Side-chain swaps in a minibinder against a cyclophilin-like protein

The target is a cyclophilin-like domain-containing protein from Pseudomonadota, and the binder is a helical miniprotein of 94 residues.

Target sequence: MKIRLTLGEQVIFASLEDTPSGRDFLSLLPMTLMLEDYNTTEKICDLPRHLSSDKAPKGYAPSAGDITYYAPWGNIAIFYRNFEYSSGLIKLGQIEDNLEGLALTGRIKMQVEAL

Starting binder: GEEGEELTEEEEREFERALSRVRSLVDEVKRLIRGGASEEELEAAVRRLAEAVEEALRRFREWPYRKVKIALQRMVKELERLARLAEEAVEARR

The two are predicted to dock like this:
């Protein structure tokens, strides 16, 4: 399932996994996300509701480029660096382009649309 | 692999209970912010969350599991974030 991410003038592409969580996230699109730094590894934004965690693994160790959902707090986390195993972290998809725009410090406005 | 570094079943239940309690309080603060709750209500909810996070730190900080340490770090960060958002919500109404 393909999606488009727009960061100012930059357009990057990603894919969502065909899972209950991925489909639930897709059902919220289009969205504008105001992303903020959480660590030096990821950008986060709260979602308006919790996503389905049906059949999701207990957690995993995210890779740079992963679009994820942290179920305990109900937020999107988009990684631009690898991070350690996190219980409750659910992979939604993967960015298919470079990550330089996400690695910039500070809040980032991002539009997310289904293709 | 992840072999050999596992919580016992009893430890998993104890940690999951604490995480569930913190999650419920996180959801409560977010709901109160969205619903325009009074300054007093928001302060009380953030205080309850802070107490739960502090108790989780006291109980689990010394546990020898990396995934528990990461989860505790996330609790502290979420508390800090929600305290800020609650203050911003009150300020925006003035």
């Amino acid at each position: 399932m393909k999606i488009r991410l727009t960061l100012g003038e930059q357009v990057i592409f990603a894919s969502l996994e065909d899972t209950p969580s991925g489909r639930d996230f897709l059902s919220l699109l289009p969205m504008t996300l105001m992303l903020e730094d959480y660590n030096t590894t990821e950008k986060i934004c709260d979602l308006p509701r919790h996503l389905s965690s049906d059949k999701a693994p207990k957690g995993y160790a995210p890779s740079a480029g992963d679009i994820t959902y942290y179920a305990p707090w109900g937020n999107i986390a988009i990684f631009y660096r690898n991070f350690e195993y996190s219980s409750g972290l659910i992979k939604l998809g993967q960015i298919e382009d470079n990550l330089e725009g996400l690695a910039l410090t500070g809040r980032i406005k991002m539009q997310v649309e289904a293709l | 692999g992840e072999e050999g570094e596992e919580l016992t079943e009893e430890e998993e239940r104890e940690f999951e209970r604490a995480l569930s309690r913190v999650r419920s309080l996180v959801d409560e603060v977010k709901r109160l912010i969205r619903g325009g709750a009074s300054e007093e209500e928001l302060e009380a909810a953030v205080r309850r969350l802070a107490e739960a996070v502090e108790e989780a730190l006291r109980r689990f900080r010394e546990w020898p599991y990396r995934k528990v340490k990461i989860a505790l770090q996330r609790m502290v960060k979420e508390l800090e974030r929600l305290a800020r958002l609650a203050e911003e919500a009150v300020e925006a109404r003035r």

The target's site combines strand residues E36, Y38, E42, I44, D46, Y70 and F79 with loop residues H50, K58, P72, W73, F83 through S87, and R107. The binder faces it with helices 1 and 3. All structures and effects on binding described here are computed, not measured. Each mutant is made from, and compared with, the working design, meaning the best so far.

Mutant 1. What happens when the binder takes D27T in helix 1 and K67E in helix 3?

Result: The pair is expected to enhance affinity, and both swaps are kept. Binder position 27 gives up its hydrogen bond to target H50, leaving only a glancing contact. E67 still lies against target Y85 and adds a salt bridge to target K58. Placing an acid near that lysine plausibly helps, but neither swap is tested alone.

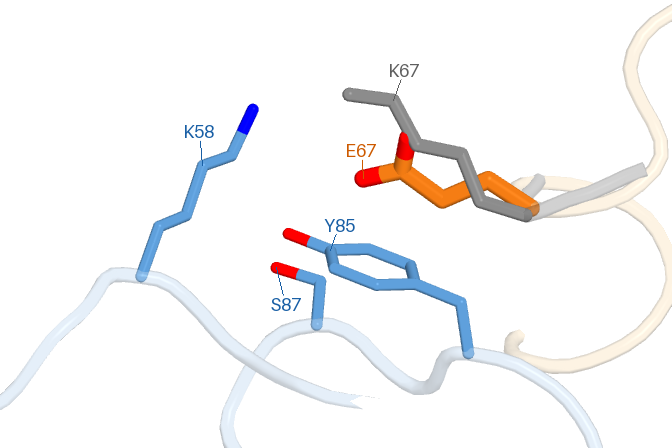
K67E is shown with the old side chain in gray, the new one in orange, and target K58, Y85 and S87 in blue. Each close-up shows one of several predicted models, with close polar atoms joined by dashes; a bond that most other predictions lack is treated as absent in the text.

Mutant 2. How does K77I, in helix 3, fare?

Result: It is expected to reduce affinity and is dropped. The lysine rests against target Y38 and N39, while isoleucine reaches only Y38. A branched, nonpolar side chain may fit poorly at this partly polar spot.

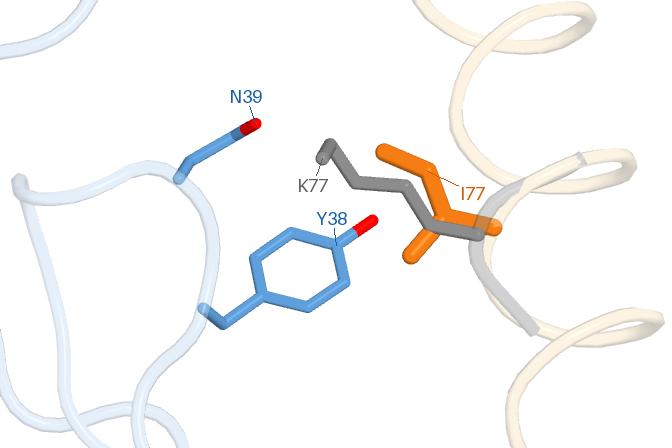
K77I is shown beside target Y38 and N39.

Mutant 3. What about K77G at the same position?

Result: Glycine is expected to enhance affinity, so it joins the working design. It too loses target N39, and it only grazes Y38. These contacts do not explain the gain, though removing the side chain might ease crowding.

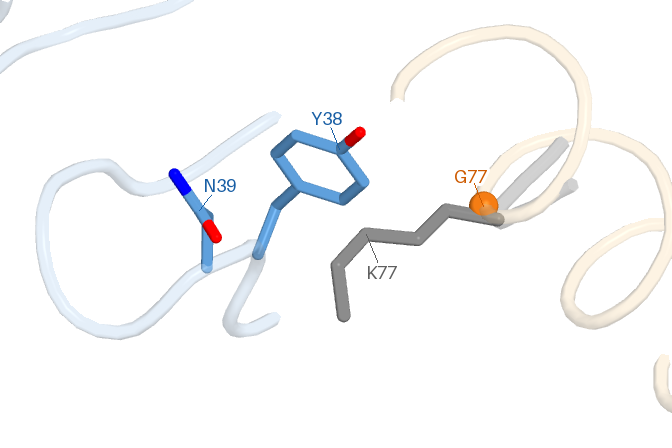
K77G is shown beside target Y38 and N39.

Mutant 4. What does R74G do in helix 3?

Result: This swap is expected to reduce affinity sharply, and R74 stays. The arginine forms a salt bridge with target E42, leans on Y70 and hydrogen-bonds to the backbone of W73. Glycine has no side chain to do any of this, and the mutant cannot be placed reliably on the target.

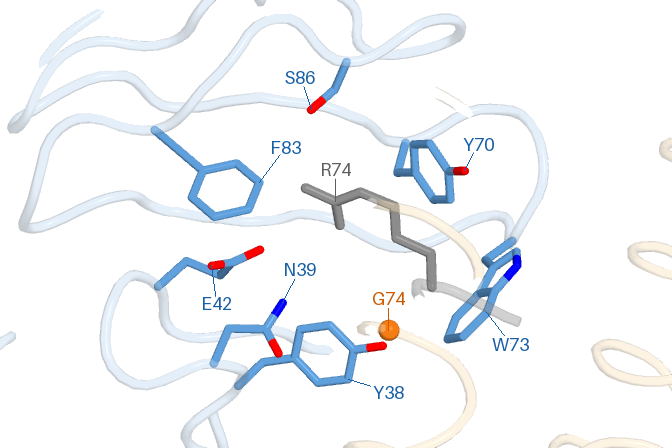
R74G appears among target residues including E42, Y70 and W73.

Mutant 5. How do R23A in helix 1 and R81Y in helix 3 behave together?

Result: They are expected to reduce affinity greatly, and the pair is set aside. Binder R23 touches target P72, while binder R81 lies against target I44 and forms salt bridges with E36 and D46. The mutant's binding position is uncertain, and this comparison cannot separate the two swaps.

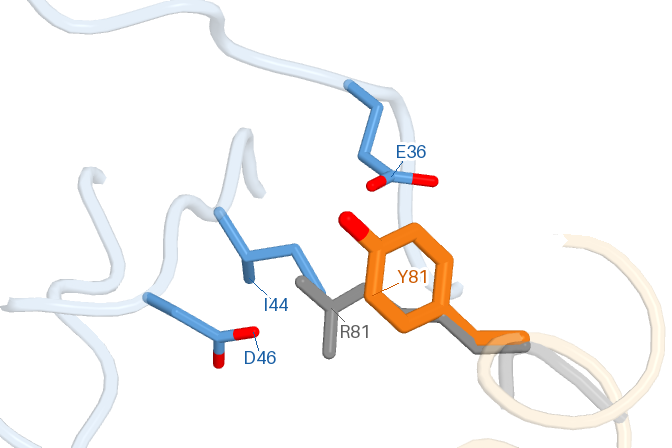
R81Y, laid onto the earlier design's pose, is shown with target E36, I44 and D46.

Mutant 6. What follows from K30M in helix 1 with Q73N in helix 3?

Result: The combination is expected to reduce affinity steeply, so neither is kept. Binder K30 pairs with target D46 and hydrogen-bonds to the backbone of target W73, whereas binder Q73 only brushes target Y38. No dependable complex emerges. Methionine's lack of a charged amine is a likely cause, although Q73N may contribute.

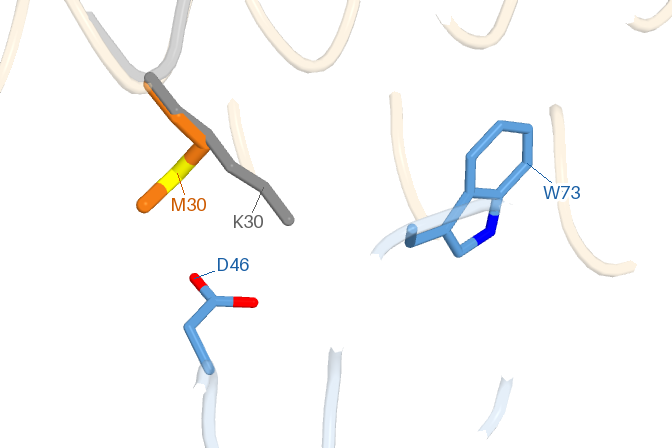
K30M, overlaid on the earlier design's pose, is shown with target D46 and W73.

Mutant 7. What is the effect of R66S in helix 3?

Result: Serine is expected to reduce affinity by a wide margin, and R66 remains. The salt bridge to target E84 disappears with no lasting contact in its place, and binder E67 loses its packing against target Y85. The long arginine may help hold this stretch of helix against the loop.

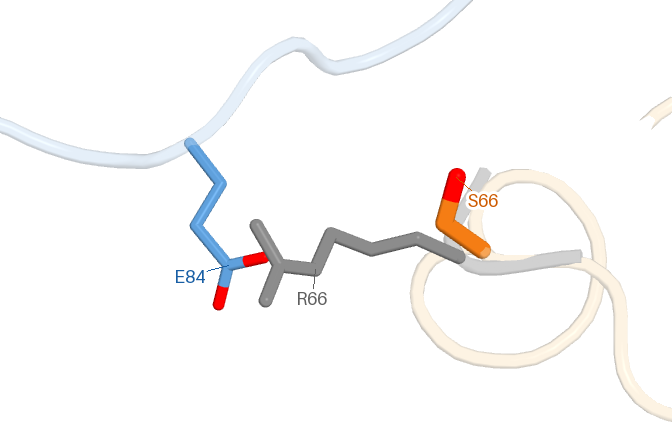
R66S is shown with target E84.

Mutant 8. How does the binder respond to E78Y in helix 3?

Result: The swap is expected to reduce affinity strongly and is discarded. Binder E78 lies against target W73, close to the like charge of target D46. Tyrosine removes that charge, yet the mutant finds no convincing placement, perhaps because the ring is too bulky.

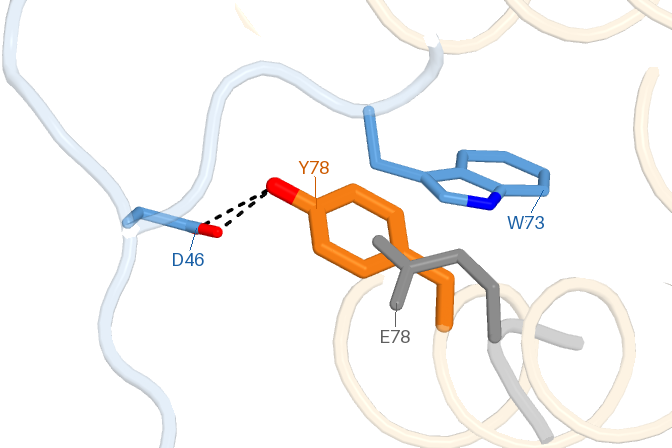
E78Y is shown with target D46 and W73.

Mutant 9. What about E88L, toward the end of helix 3?

Result: Leucine is expected to reduce affinity greatly, leaving the working design unchanged. Binder E88 makes a salt bridge with target R107, which a nonpolar side chain cannot do. The new contacts are uncertain, but losing that pairing is a plausible explanation.

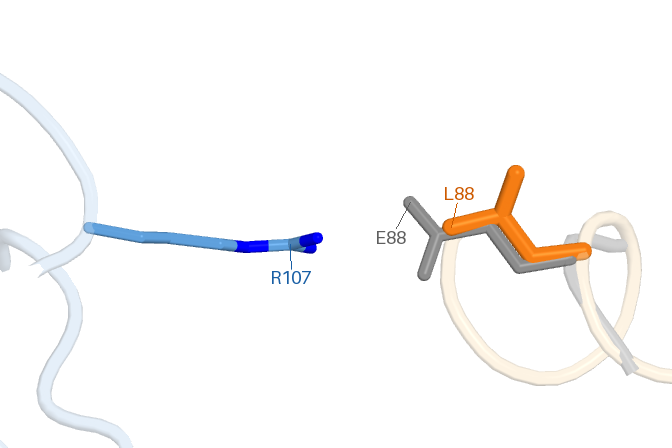
E88L, laid onto the earlier design's pose, is shown with target R107.

Mutant 10. What does R81Y do by itself?

Result: Alone, it is expected to reduce affinity sharply, so R81 stays. Arginine spans target E36 and D46 while resting on I44, and with tyrosine no trustworthy arrangement appears. Those two acids probably need a positive partner. This swap could suffice to explain mutant 5.

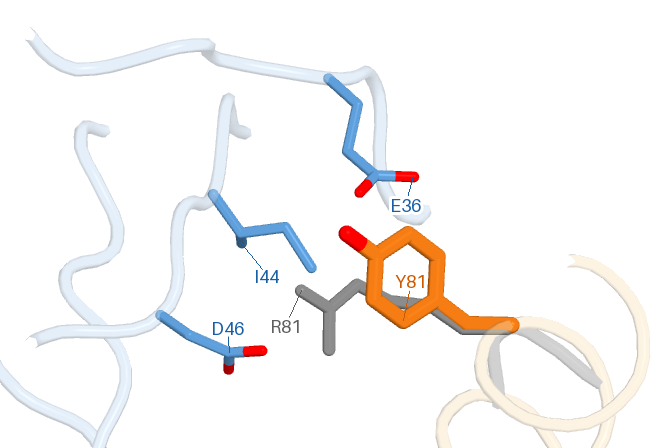
R81Y is overlaid on the earlier design's pose beside target E36, I44 and D46.

Mutant 11. What happens with R66I and I70K, a turn apart in helix 3?

Result: Together they are expected to reduce affinity severely, and both are dropped. R66I removes the charge that pairs with target E84, and I70K puts a charge where isoleucine nestles against target F83 and E84. The mutant has no clear binding position, and either change could be responsible.

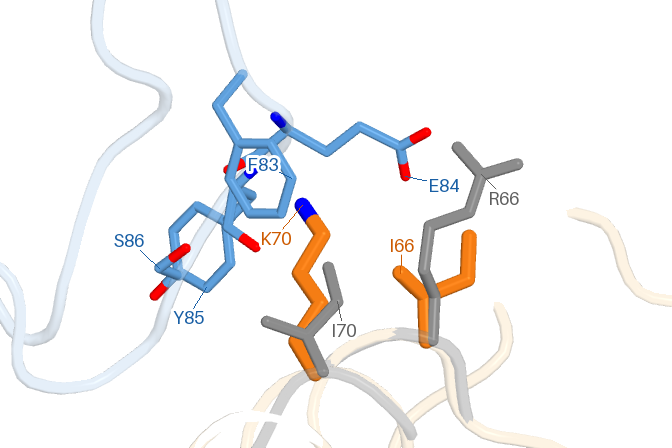
R66I and I70K, laid onto the earlier design's pose, are shown with target F83, E84, Y85 and S86.

Mutant 12. How do R23K in helix 1 and R74M in helix 3 fare?

Result: This mutant is expected to reduce affinity greatly and is not kept. Lysine preserves the charge beside target P72, but methionine cannot replace the arginine's bonds to target E42 and the W73 backbone. The complex is poorly defined. Mutant 4 makes position 74 the likelier cause, without clearing R23K.

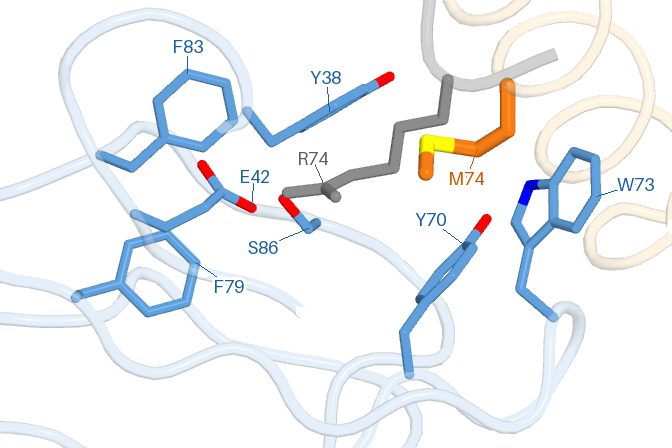
R74M appears among target residues including E42, Y70 and W73.

Mutant 13. What does E78W bring to helix 3?

Result: Tryptophan is expected to reduce affinity steeply, so E78 keeps its place against target W73. As with tyrosine, the binder cannot be positioned with confidence. Both results suggest that large rings fit poorly here, even though they remove an acid near target D46.

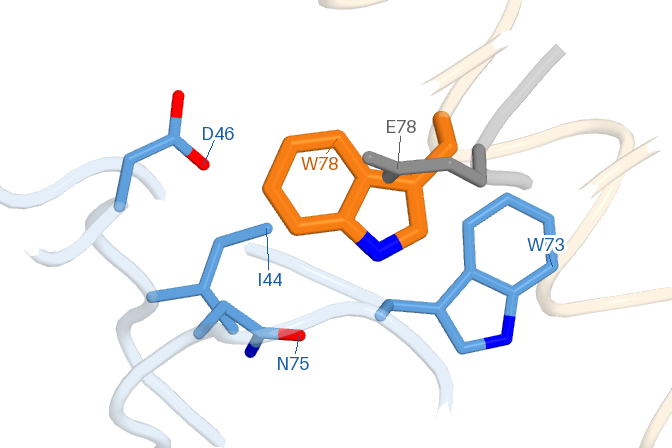
E78W is shown with target I44, D46, W73 and N75.

Mutant 14. What is the effect of L19G in helix 1?

Result: It is expected to reduce affinity strongly, and L19 is retained. Leucine supplies a nonpolar surface against target W73, and without it no reliable complex is predicted. Glycine probably leaves part of the ring uncovered and may also loosen the helix.

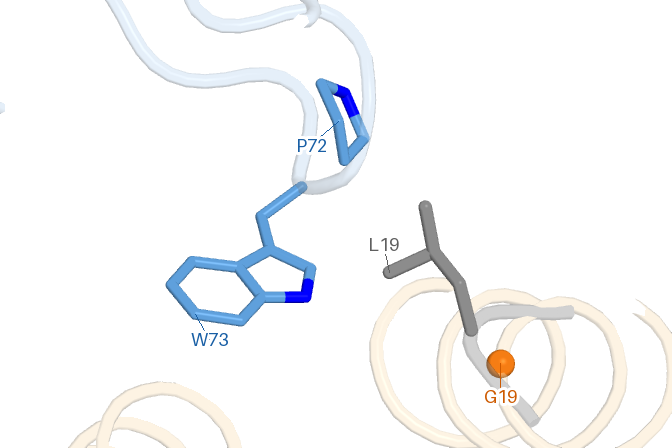
L19G is shown with target P72 and W73.

Mutant 15. What does R23A do by itself?

Result: Alanine is expected to enhance affinity greatly and enters the working design. Where arginine touches target P72, alanine sits against target W73, and binder L19 now reaches P72. Binder R74 loses its hydrogen bond to the W73 backbone. A small, helix-friendly residue may let helix 1 settle more snugly, a benefit apparently masked by R81Y in mutant 5.

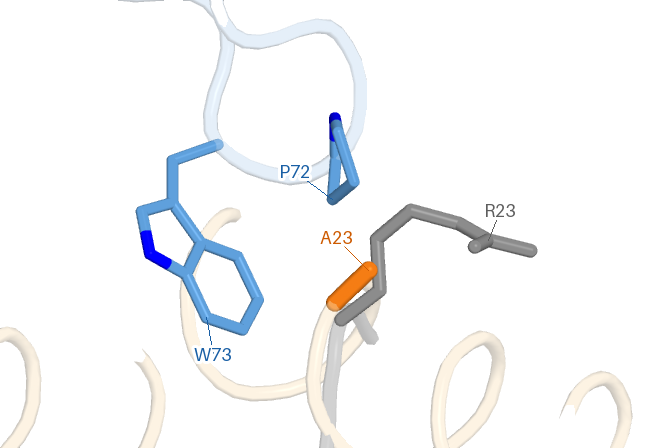
R23A is shown with target P72 and W73.

Mutant 16. How does R74Q fare in helix 3?

Result: Glutamine is expected to reduce affinity sharply and is set aside. In the working design, R74 lies against target Y38 and Y70, pairs with E42 and hydrogen-bonds to S86. The mutant's placement is uncertain. Like glycine and methionine, glutamine is neutral and shorter than arginine, which suggests that charge and reach matter here.

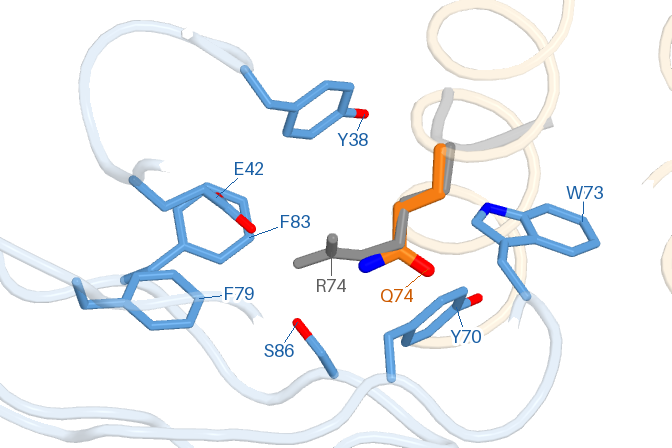
R74Q, laid onto the earlier design's pose, appears among target residues including Y38, E42, Y70 and S86.

The best design overall is mutant 15, carrying R23A, D27T, K67E and K77G. Together these swaps are expected to enhance affinity greatly over the start.

Final binder: GEEGEELTEEEEREFERALSRVASLVTEVKRLIRGGASEEELEAAVRRLAEAVEEALRRFREWPYREVKIALQRMVGELERLARLAEEAVEARR

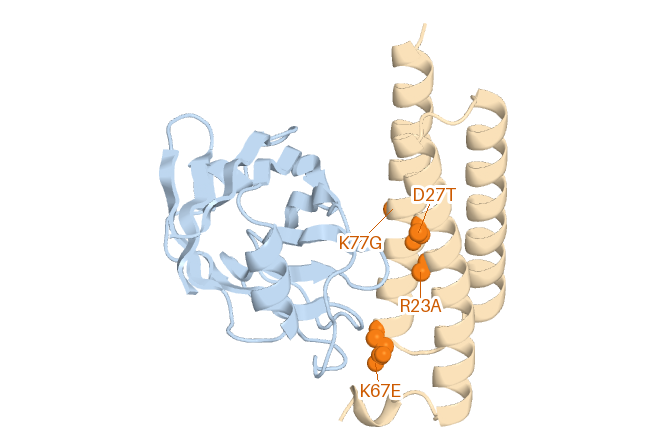
The final complex shows the target in pale blue and the binder in pale orange, with side chains that differ from the start as orange spheres.

What does this target want from a binder? The predictions favor nonpolar packing around target W73, supplied by binder L19, V22, A23, V26 and M75, with I70 against target F83. They prefer small residues at two binder positions, alanine at 23 and glycine at 77.

Around that patch, they favor complementary charges. Binder R74 meets target E42, R81 meets E36 and D46, R66 meets E84, and E88 meets R107. Support for binder K30, E67 and I70 is less direct, since each changes only alongside another swap. In the final model, target K58 pairs with binder E12, while E67 keeps its contact with target Y85.

The predictions argue against neutralizing binder positions 66, 74, 81 or 88, removing the side chain at 19, or placing isoleucine at 77. They also disfavor large aromatic rings at 78, where glutamate fares better despite the like charge nearby.